Mutations in a nanobody designed against endoribonuclease YoeB

The starting design is a 126-residue nanobody (VHH) with no reliably predicted position on its target, the bacterial endoribonuclease YoeB. All structures and binding effects described here are computed, and none is measured.

Target sequence: MKIVWDENAWDDYVWWQGQDRKILRRINALIQDIARNGNEGIGKPEPLKHGFQGYWSRRINDEHRLVYRTTGDEIRVAQCRYHYGR

Starting binder sequence: EVQLVESGGGLVQPGGSLRLSCAASGFTFSSYGMSWVRQAPGKGLEWIGRINSKGTTDYNPSLKSLVTISRDNSKNTLYLQMNSLRAEDTATYYCARESIIVELGPDGYLDPYDYWGQGTTVTVSS

Here is the predicted structure of the unmutated complex.
């Protein structure tokens, strides 16, 4: 299973590594759950609409969301900081 | 083949400044985000900061006032400027290339770096 990051999503991920390792561990747990369970599981998975068709979100916490899609053997991460539309 | 070679380390007095360089070869340097990471003797790795392909920087908040990261894509070189150095800044300093395509390991492990330099040592001592 490959994790393919948009550059801005990767910027967010590495930023968390320097800021709050608890958040980073949460993001890793969400990605692992997506790999096992697809679009069902922890973090209240929700499908996104309009310009984000095919994407889903999972809650990192109250302020932050993991925005992703799954295609075959890939998980593509679009965002892991703030809400959608960043 | 990808190579990252750090240089510019050495002995410096407290309060001094030092600029480290990381010479990159074997890849399109301008297309990759890069990080600086350090390891003090007997300690774990500490992330210093990074610069993405567009020149945007992010820093460890505890070091933000002391360091500046820049890149010169025409010279395939990453830089770390350090100021107001203290004894606790004594460490081996590494540059690392960021990977945006990462294999999910059996335990969900994600390694953000696919290539590391061999490191350059900075000693801050009076």
């Amino acid at each position: 299973m490959k994790i393919v990051w948009d550059e801005n999503a990767w910027d967010d991920y590495v930023w968390w590594q320097g800021q709050d390792r608890k958040i980073l561990r949460r993001i890793n747990a969400l990605i692992q759950d997506i790999a096992r369970n697809g679009n069902e599981g922890i973090g209240k998975p929700e499908p996104l609409k309009h310009g984000f068709q095919g994407y889903w979100s999972r809650r990192i916490n109250d302020e932050h969301r993991l925005v992703y899609r799954t295609t075959g053997d890939e998980i593509r991460v679009a965002q892991c900081r703030y809400h959608y539309g960043r | 083949e990808v190579q990252l070679v750090e240089s510019g380390g050495g002995l410096v007095q407290p309060g001094g400044s030092l600029r480290l360089s990381c010479a990159a070869s074997g890849f399109t340097f301008s297309s990759y985000g890069m990080s600086w990471v350090r390891q003090a003797p007997g300690k774990g790795l500490e992330w210093i900061g990074r610069i993405n392909s567009k020149g945007t920087t992010d820093y460890n908040p505890s070091l933000k006032s002391l360091v500046t990261i820049s890149r010169d894509n025409s010279k395939n070189t990453l830089y770390l400027q350090m100021n107001s150095l203290r004894a606790e800044d004594t460490a081996t300093y590494y540059c690392a290339r960021e990977s945006i395509i990462v294999e999910l390991g059996p335990d969900g492990y994600l390694d953000p770096y696919d290539y590391w330099g061999q490191g350059t040592t900075v000693t801050v001592s009076s």

Residues are numbered sequentially along each chain, not by an antibody scheme. Each round mutates the current lead, which is the best design so far and initially the starting design.

Round 1 makes E98V and S99M in CDR3. Carrying these mutations, the binder is predicted to bind worse than the current lead, which is kept. An acid and a small polar residue both become hydrophobic, but neither design has a dependable pose, so contacts cannot explain the decline.

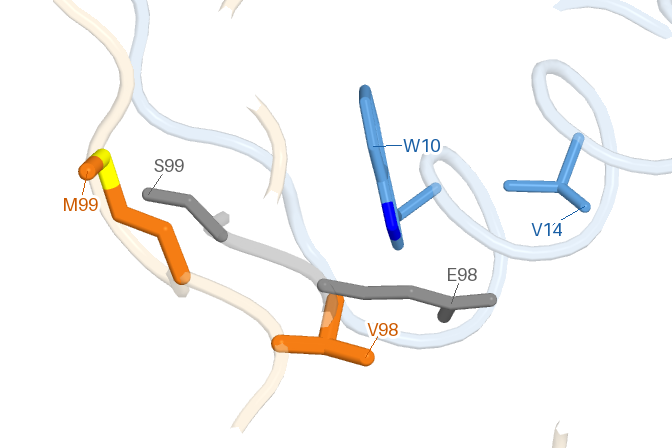
E98V and S99M near target Trp10 and Val14, with old side chains gray, new ones orange and target residues blue. In every panel, a dashed line is a polar contact in that particular model; the discussion ignores those that don't recur across predictions.

Round 2 pairs N52S in CDR2 with L104V in CDR3. Against this target, the variant is modelled as a worse binder than the current lead and is dropped. Both side chains shorten while keeping their general character. The binder's placement remains uncertain, leaving the cause open.

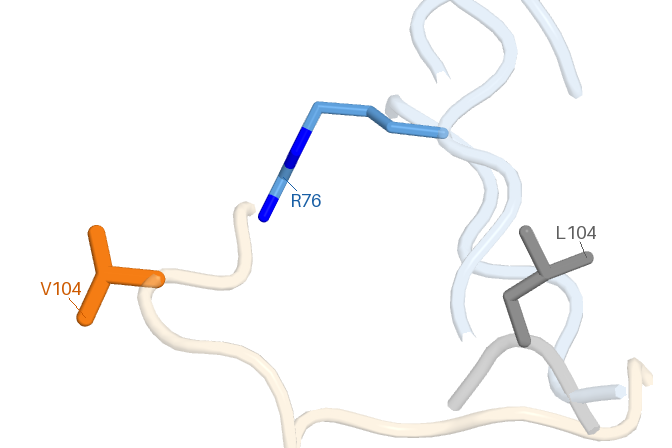
L104V near target Arg76, with the old binder laid onto the new pose.

Round 3 introduces I100L and P112L in CDR3. Following these mutations, the target is expected to be bound far better, and the variant becomes the current lead.

A defined pose now emerges. Binder Leu100 forms a backbone-to-backbone hydrogen bond with target Trp5 and packs against Trp5 and Trp10, while binder Leu112 rests on target Trp10 and Tyr13. Leucine suits this aromatic surface, where a strand meets a helix. Moving the side-chain branch away from the backbone at 100 and removing proline's constraint at 112 may help the loop settle, although neither effect is isolated.

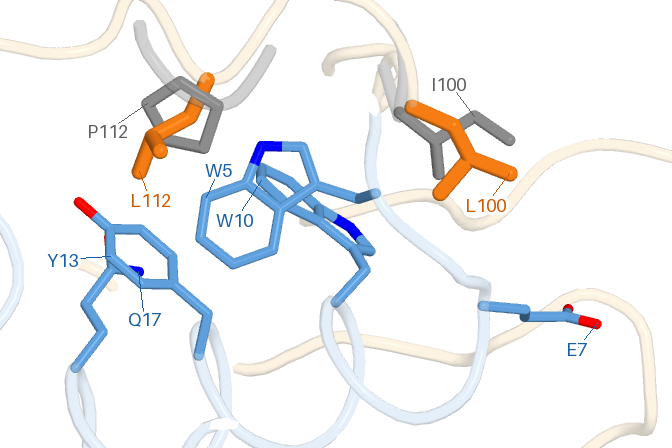
I100L and P112L with target Trp5, Glu7, Trp10, Tyr13 and Gln17.

Round 4 combines S53Y in CDR2 with S99V in CDR3. With this pair, the binder is predicted to bind far worse than the current lead. Binder Ser53 had hydrogen-bonded to target Glu7, and binder Ser99 had grazed target Trp10. The variant cannot be placed reliably, perhaps because one or both positions lack room for a larger side chain.

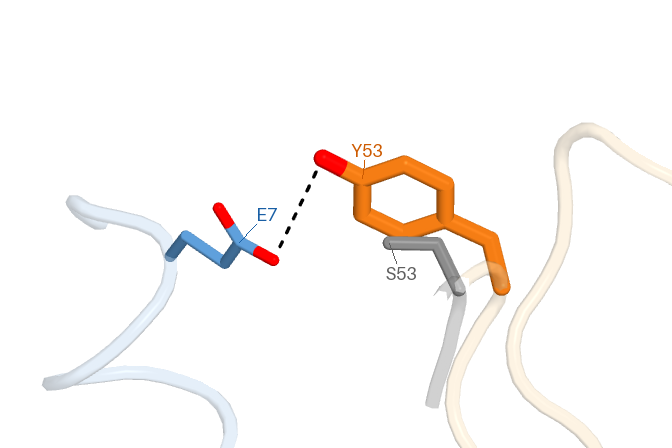
S53Y beside target Glu7.

Round 5 tests N52L in CDR2 and I101L in CDR3. The variant is a far worse predicted binder than the current lead, and its pose is unresolved. Leucine cannot reproduce the hydrogen bond from binder Asn52 to target Asp11. Binder Ile101 had lain against target Lys2 and Val4, where its beta-branched shape may favor an extended backbone.

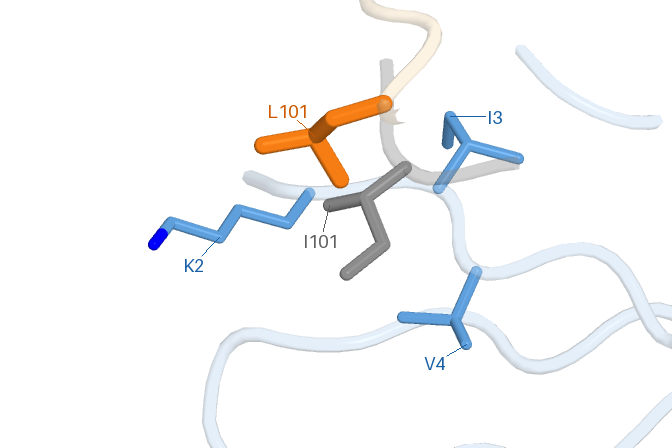
I101L alongside target Lys2, Ile3 and Val4.

Round 6 makes R50G and S53A in CDR2, with L110N and L112D in CDR3. After these mutations, the target is expected to be bound far worse than by the current lead, and no clear pose remains.

In the lead, binder Arg50 forms a salt bridge with target Asp11 and touches Val14, and binder Ser53 bonds to target Glu7. Glycine and alanine lack those polar groups. Both binder leucines had contacted target Tyr13, and placing an amide and an acid against that aromatic surface is plausibly costly too.

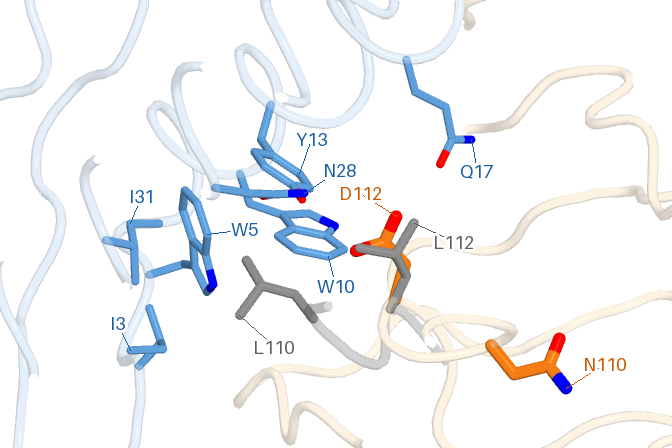
L112D and L110N near target Trp5, Trp10, Tyr13 and Asn28, with the variant laid onto the earlier design's pose.

Round 7 brings D58W in CDR2 together with E98F, V102F and G108S in CDR3. Carrying them, the binder is computed to bind far worse than the current lead, with no settled placement. Binder Glu98 had hydrogen-bonded to target Trp10, which phenylalanine's side chain cannot do in the same way. Binder Val102 had paired its backbone with target Ile3, an arrangement a bulky ring might crowd. Binder Asp58 and Gly108 had made only marginal contact.

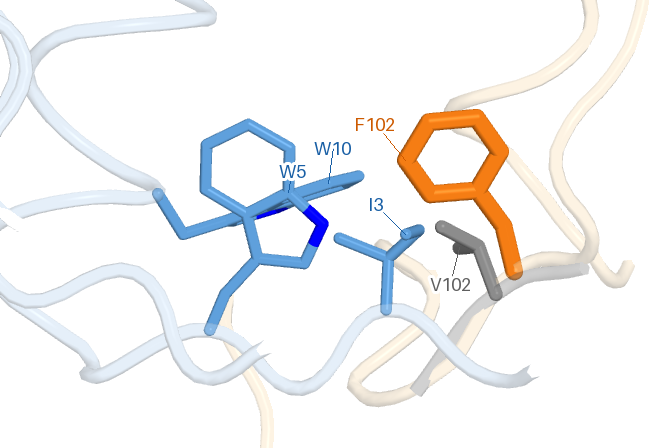
V102F with target Ile3, Trp5 and Trp10.

Round 8 joins N52S in CDR2 to L100K in CDR3. Toward YoeB, this variant is modelled as a far worse binder than the current lead, and its position becomes uncertain. Lysine brings a charge to the site between target Trp5 and Trp10, while serine may be too short to keep the bond from binder Asn52 to target Asp11.

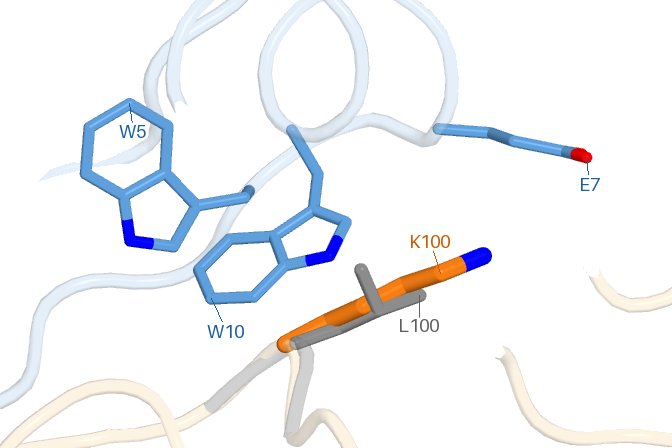
L100K near target Trp5, Glu7 and Trp10.

Round 9 introduces D58N in CDR2 and L112W in CDR3. Following this pair, the target is predicted to be bound far better than by the current lead, and both mutations are carried forward.

Binder Trp112 keeps leucine's contacts with target Trp10 and Tyr13 and extends along the helix to Val14 and Gln17. Binder Asn58 lies against target Val14, whereas aspartate had only brushed Trp15. Binder Ile101 loses contact with target Lys2. The broad indole ring probably covers the helix more fully, but removing the charge at 58 may also contribute.

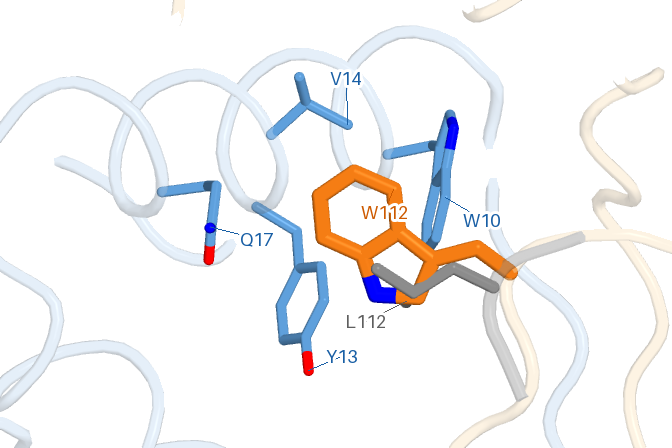
L112W against target Trp10, Tyr13, Val14 and Gln17.

Round 10 makes R50N in CDR2 and L104I, G105E and Y109L in CDR3. With these mutations, the binder is predicted to bind better than the current lead and replaces it.

Binder Asn50 stays against target Val14 but gives up arginine's salt bridge to Asp11. Binder Ile104 retains the backbone bond to target Met1 and the packing on Ile3, and now packs against Met1 as well. Binder positions 105 and 109 make no persistent contact before or after.

Elsewhere, binder Glu103 gains a hydrogen bond to the target Met1 backbone, binder Ile101 regains target Lys2, and framework Trp47 reaches target Gly18. Binder Ser53, Leu110 and Trp112 lose their contacts with target Glu7, Tyr13 and Val14, respectively. A closer fit along the target's first strand may outweigh these losses.

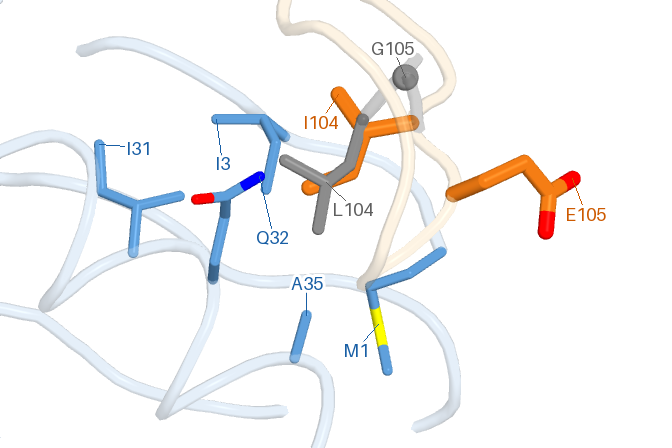
L104I and G105E with target Met1, Ile3, Ile31, Gln32 and Ala35.

Round 11 tests L100N and P106Y in CDR3. The variant is a far worse predicted binder than the current lead. Binder Asn100 keeps the backbone bond to target Trp5 but loses leucine's packing on Trp5, Glu7 and Trp10. Binder Pro106 had rested on target Ala35 and bonded through its backbone to Gln32 and Arg36, whereas tyrosine makes no lasting contact. The salt bridge from binder Asp107 to target Arg36 also disappears, suggesting a wider disturbance of the loop.

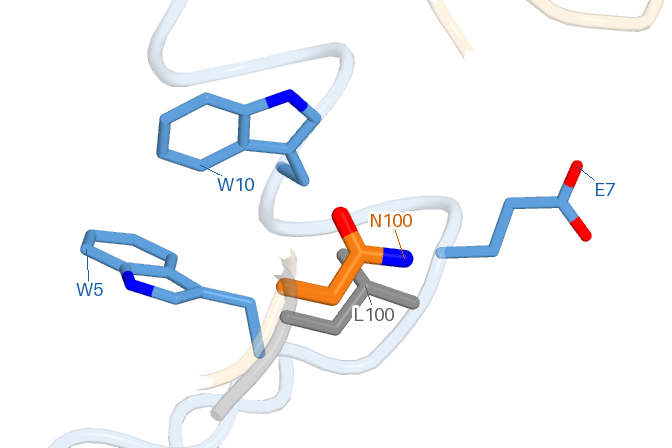
L100N beside target Trp5, Glu7 and Trp10.

Round 12 pairs N58M in CDR2 with W112Y in CDR3. After these mutations, the target is expected to be bound far worse than by the current lead.

In the lead, binder Trp112 now sits among target Ile3, Trp5, Trp10, Tyr13 and Ile31 and hydrogen-bonds to Tyr13. Tyrosine keeps the aromatic neighbors and bonds to target Asn28 instead, but misses both isoleucines. Binder Met58 adds target Trp15 to its Val14 contact. The smaller ring at 112 may underfill the hydrophobic site, though its effect is not separated from that of N58M.

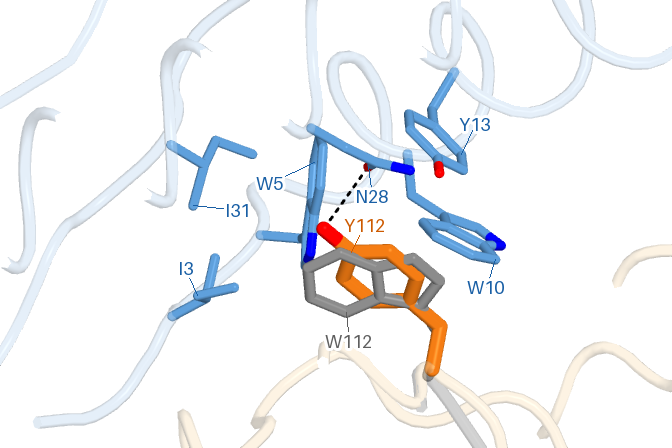
W112Y among target Ile3, Trp5, Trp10, Tyr13, Asn28 and Ile31.

Round 13 combines N50R and N52S in CDR2 with P106I and W112P in CDR3. Carrying this set, the binder is computed to bind far worse than the current lead. Binder Arg50 recovers its salt bridge to target Asp11, which binder position 52 only skims before and after. However, binder Pro112 retains only target Trp10 from tryptophan's site, and binder Ile106 merely grazes target Gln32. The restored charge pair apparently cannot offset the lost CDR3 contacts.

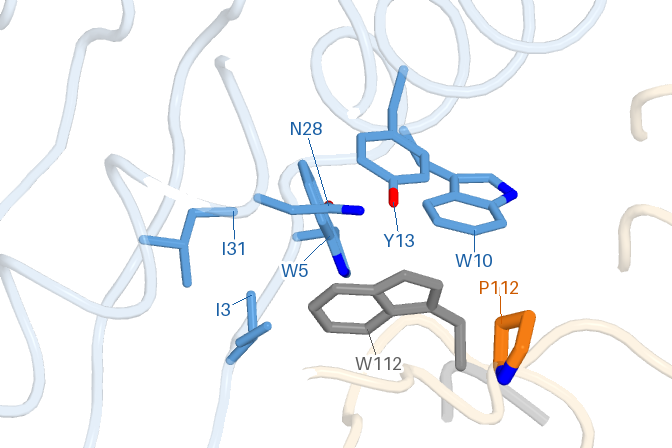
W112P with target Ile3, Trp5, Trp10, Tyr13 and Ile31.

Round 14 makes L100E and I104L in CDR3. Against this target, the variant is modelled as a far worse binder than the current lead, and it has no trustworthy pose. Both positions had paired with the target strand, at Trp5 and Met1 respectively. Earlier leads adopted a defined pose with Leu104, so the likelier cause is glutamate at 100, which puts a negative charge beside the target's tryptophans and acidic Glu7.

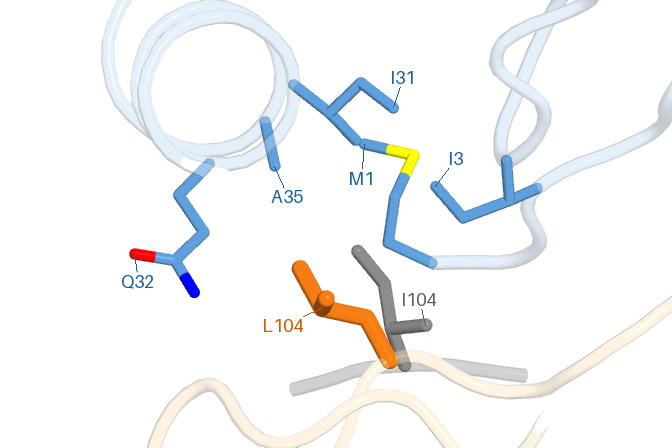
I104L near target Met1, Ile3, Ile31 and Ala35.

Round 15 introduces S99M and G108N in CDR3. Following these mutations, the target is predicted to be bound far worse than by the current lead. Binder Ser99 had lightly touched target Trp5, and the backbone of binder Gly108 had bonded to target Gln32. Neither replacement holds a contact, and binder Glu103 lets go of target Met1. Glycine may permit a turn that asparagine distorts, although methionine's bulk could also shift the loop.

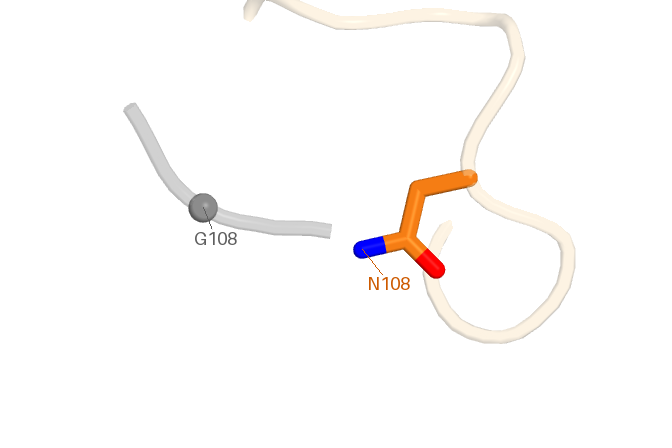
G108N, with the old binder laid onto the new pose and no target residue near enough to draw.

Round 16 tests N52R in CDR2 with I104F in CDR3. With this pair, the binder is expected to bind far worse than the current lead. Binder Arg52 gains a salt bridge to target Asp11 and packs against Trp10. Binder Phe104, however, loses the backbone bond to target Met1 and only brushes Met1 and Ile3, while binder Glu103 also detaches from Met1. The ring may be too large for this end of the strand pairing.

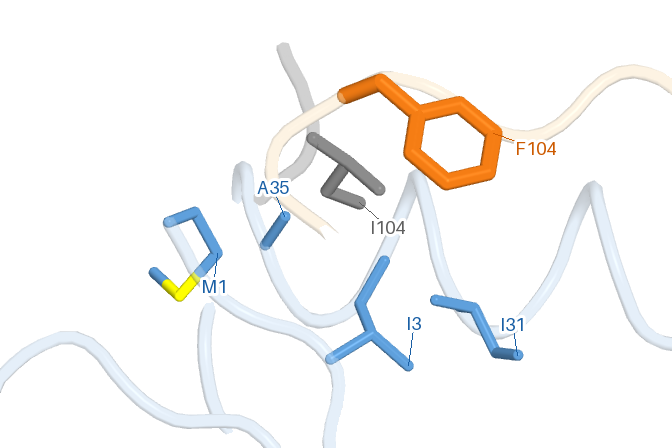
I104F beside target Met1, Ile3, Ile31 and Ala35.

Round 17 makes only P106I and W112P in CDR3. The variant is a far worse predicted binder than the current lead. Binder Ile106 loses proline's contacts with target Gln32, Ala35 and Arg36, and binder Pro112 again reaches only target Trp10. Binder Leu110 moves from target Asn28 to Ile3. This pair thus suffices for a large predicted loss without the CDR2 mutations of round 13.

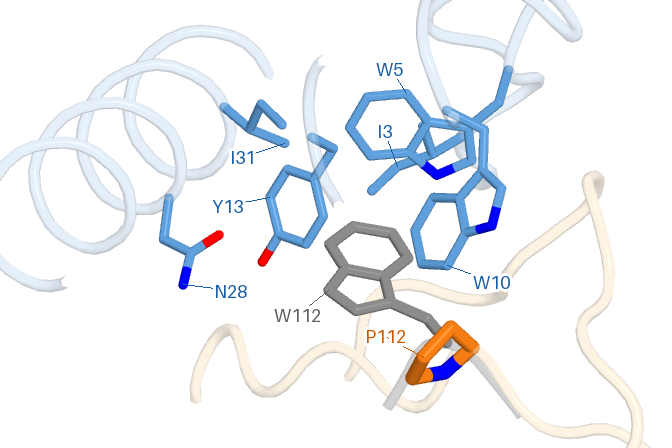
W112P amid target Ile3, Trp5, Trp10, Tyr13, Asn28 and Ile31.

Round 18 pairs L100I with E103D in CDR3. After these mutations, the target is expected to be bound far worse than by the current lead.

Binder Ile100 keeps the backbone bond to target Trp5 but loses leucine's packing. The shorter binder Asp103 trades target Met1 for a salt bridge with Lys2. Farther along, binder Pro106 loses target Ala35 and Arg36, and binder Gly108 loses target Gln32. Since both mutations preserve chemical class, side-chain shape and reach appear to matter here.

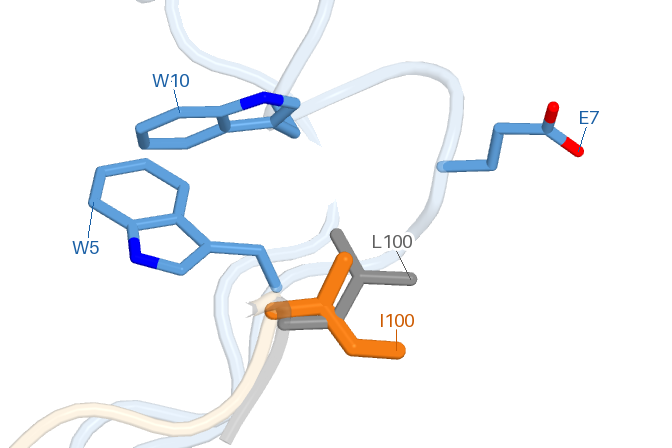
L100I against target Trp5, Glu7 and Trp10.

The best design overall is the lead from round 10, which has a confidently modelled interface and is predicted to bind far better than the start. It carries R50N, D58N, I100L, L104I, G105E, Y109L and P112W.

Final binder sequence: EVQLVESGGGLVQPGGSLRLSCAASGFTFSSYGMSWVRQAPGKGLEWIGNINSKGTTNYNPSLKSLVTISRDNSKNTLYLQMNSLRAEDTATYYCARESLIVEIEPDGLLDWYDYWGQGTTVTVSS

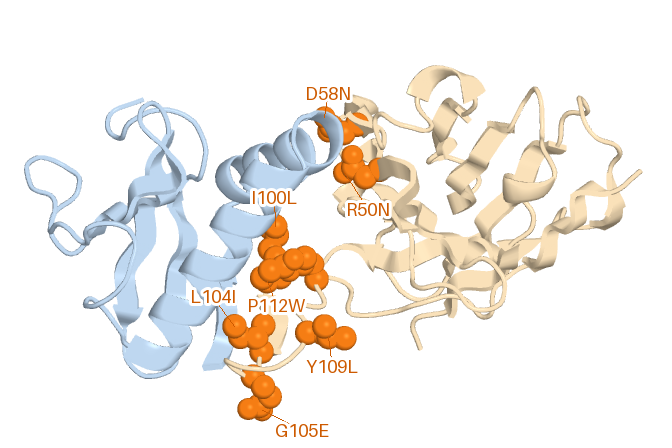
The whole final complex, with the target pale blue, the binder pale orange and side chains that differ from the start as orange spheres.

The predictions favor a binder whose CDR3 runs along YoeB's first strand and covers the adjoining hydrophobic surface. Binder Leu100, Val102 and Ile104 pair their backbones with target Trp5, Ile3 and Met1, and medium-sized aliphatic side chains suit this stretch, including Ile101. Tryptophan is preferred at binder position 112, where it spans the target's aromatic residues and isoleucines. Glutamates at binder positions 98 and 103 supply hydrogen bonds to target Trp10 and Met1, while binder Pro106, Asp107, Gly108 and Leu110 engage the target helix from Asn28 to Arg36. Outside CDR3, binder Trp47 and the neutral Asn50 and Asn58 gather around target Val14.

The predictions disfavor variants with charged, polar or beta-branched residues at binder position 100, smaller residues at 112, aromatic rings at 102 or 104, or replacements for Pro106 and Gly108. Salt bridges to target Asp11 or Lys2 do not rescue designs that lose CDR3 packing. Because every round changes several residues, these preferences for individual positions remain inferences.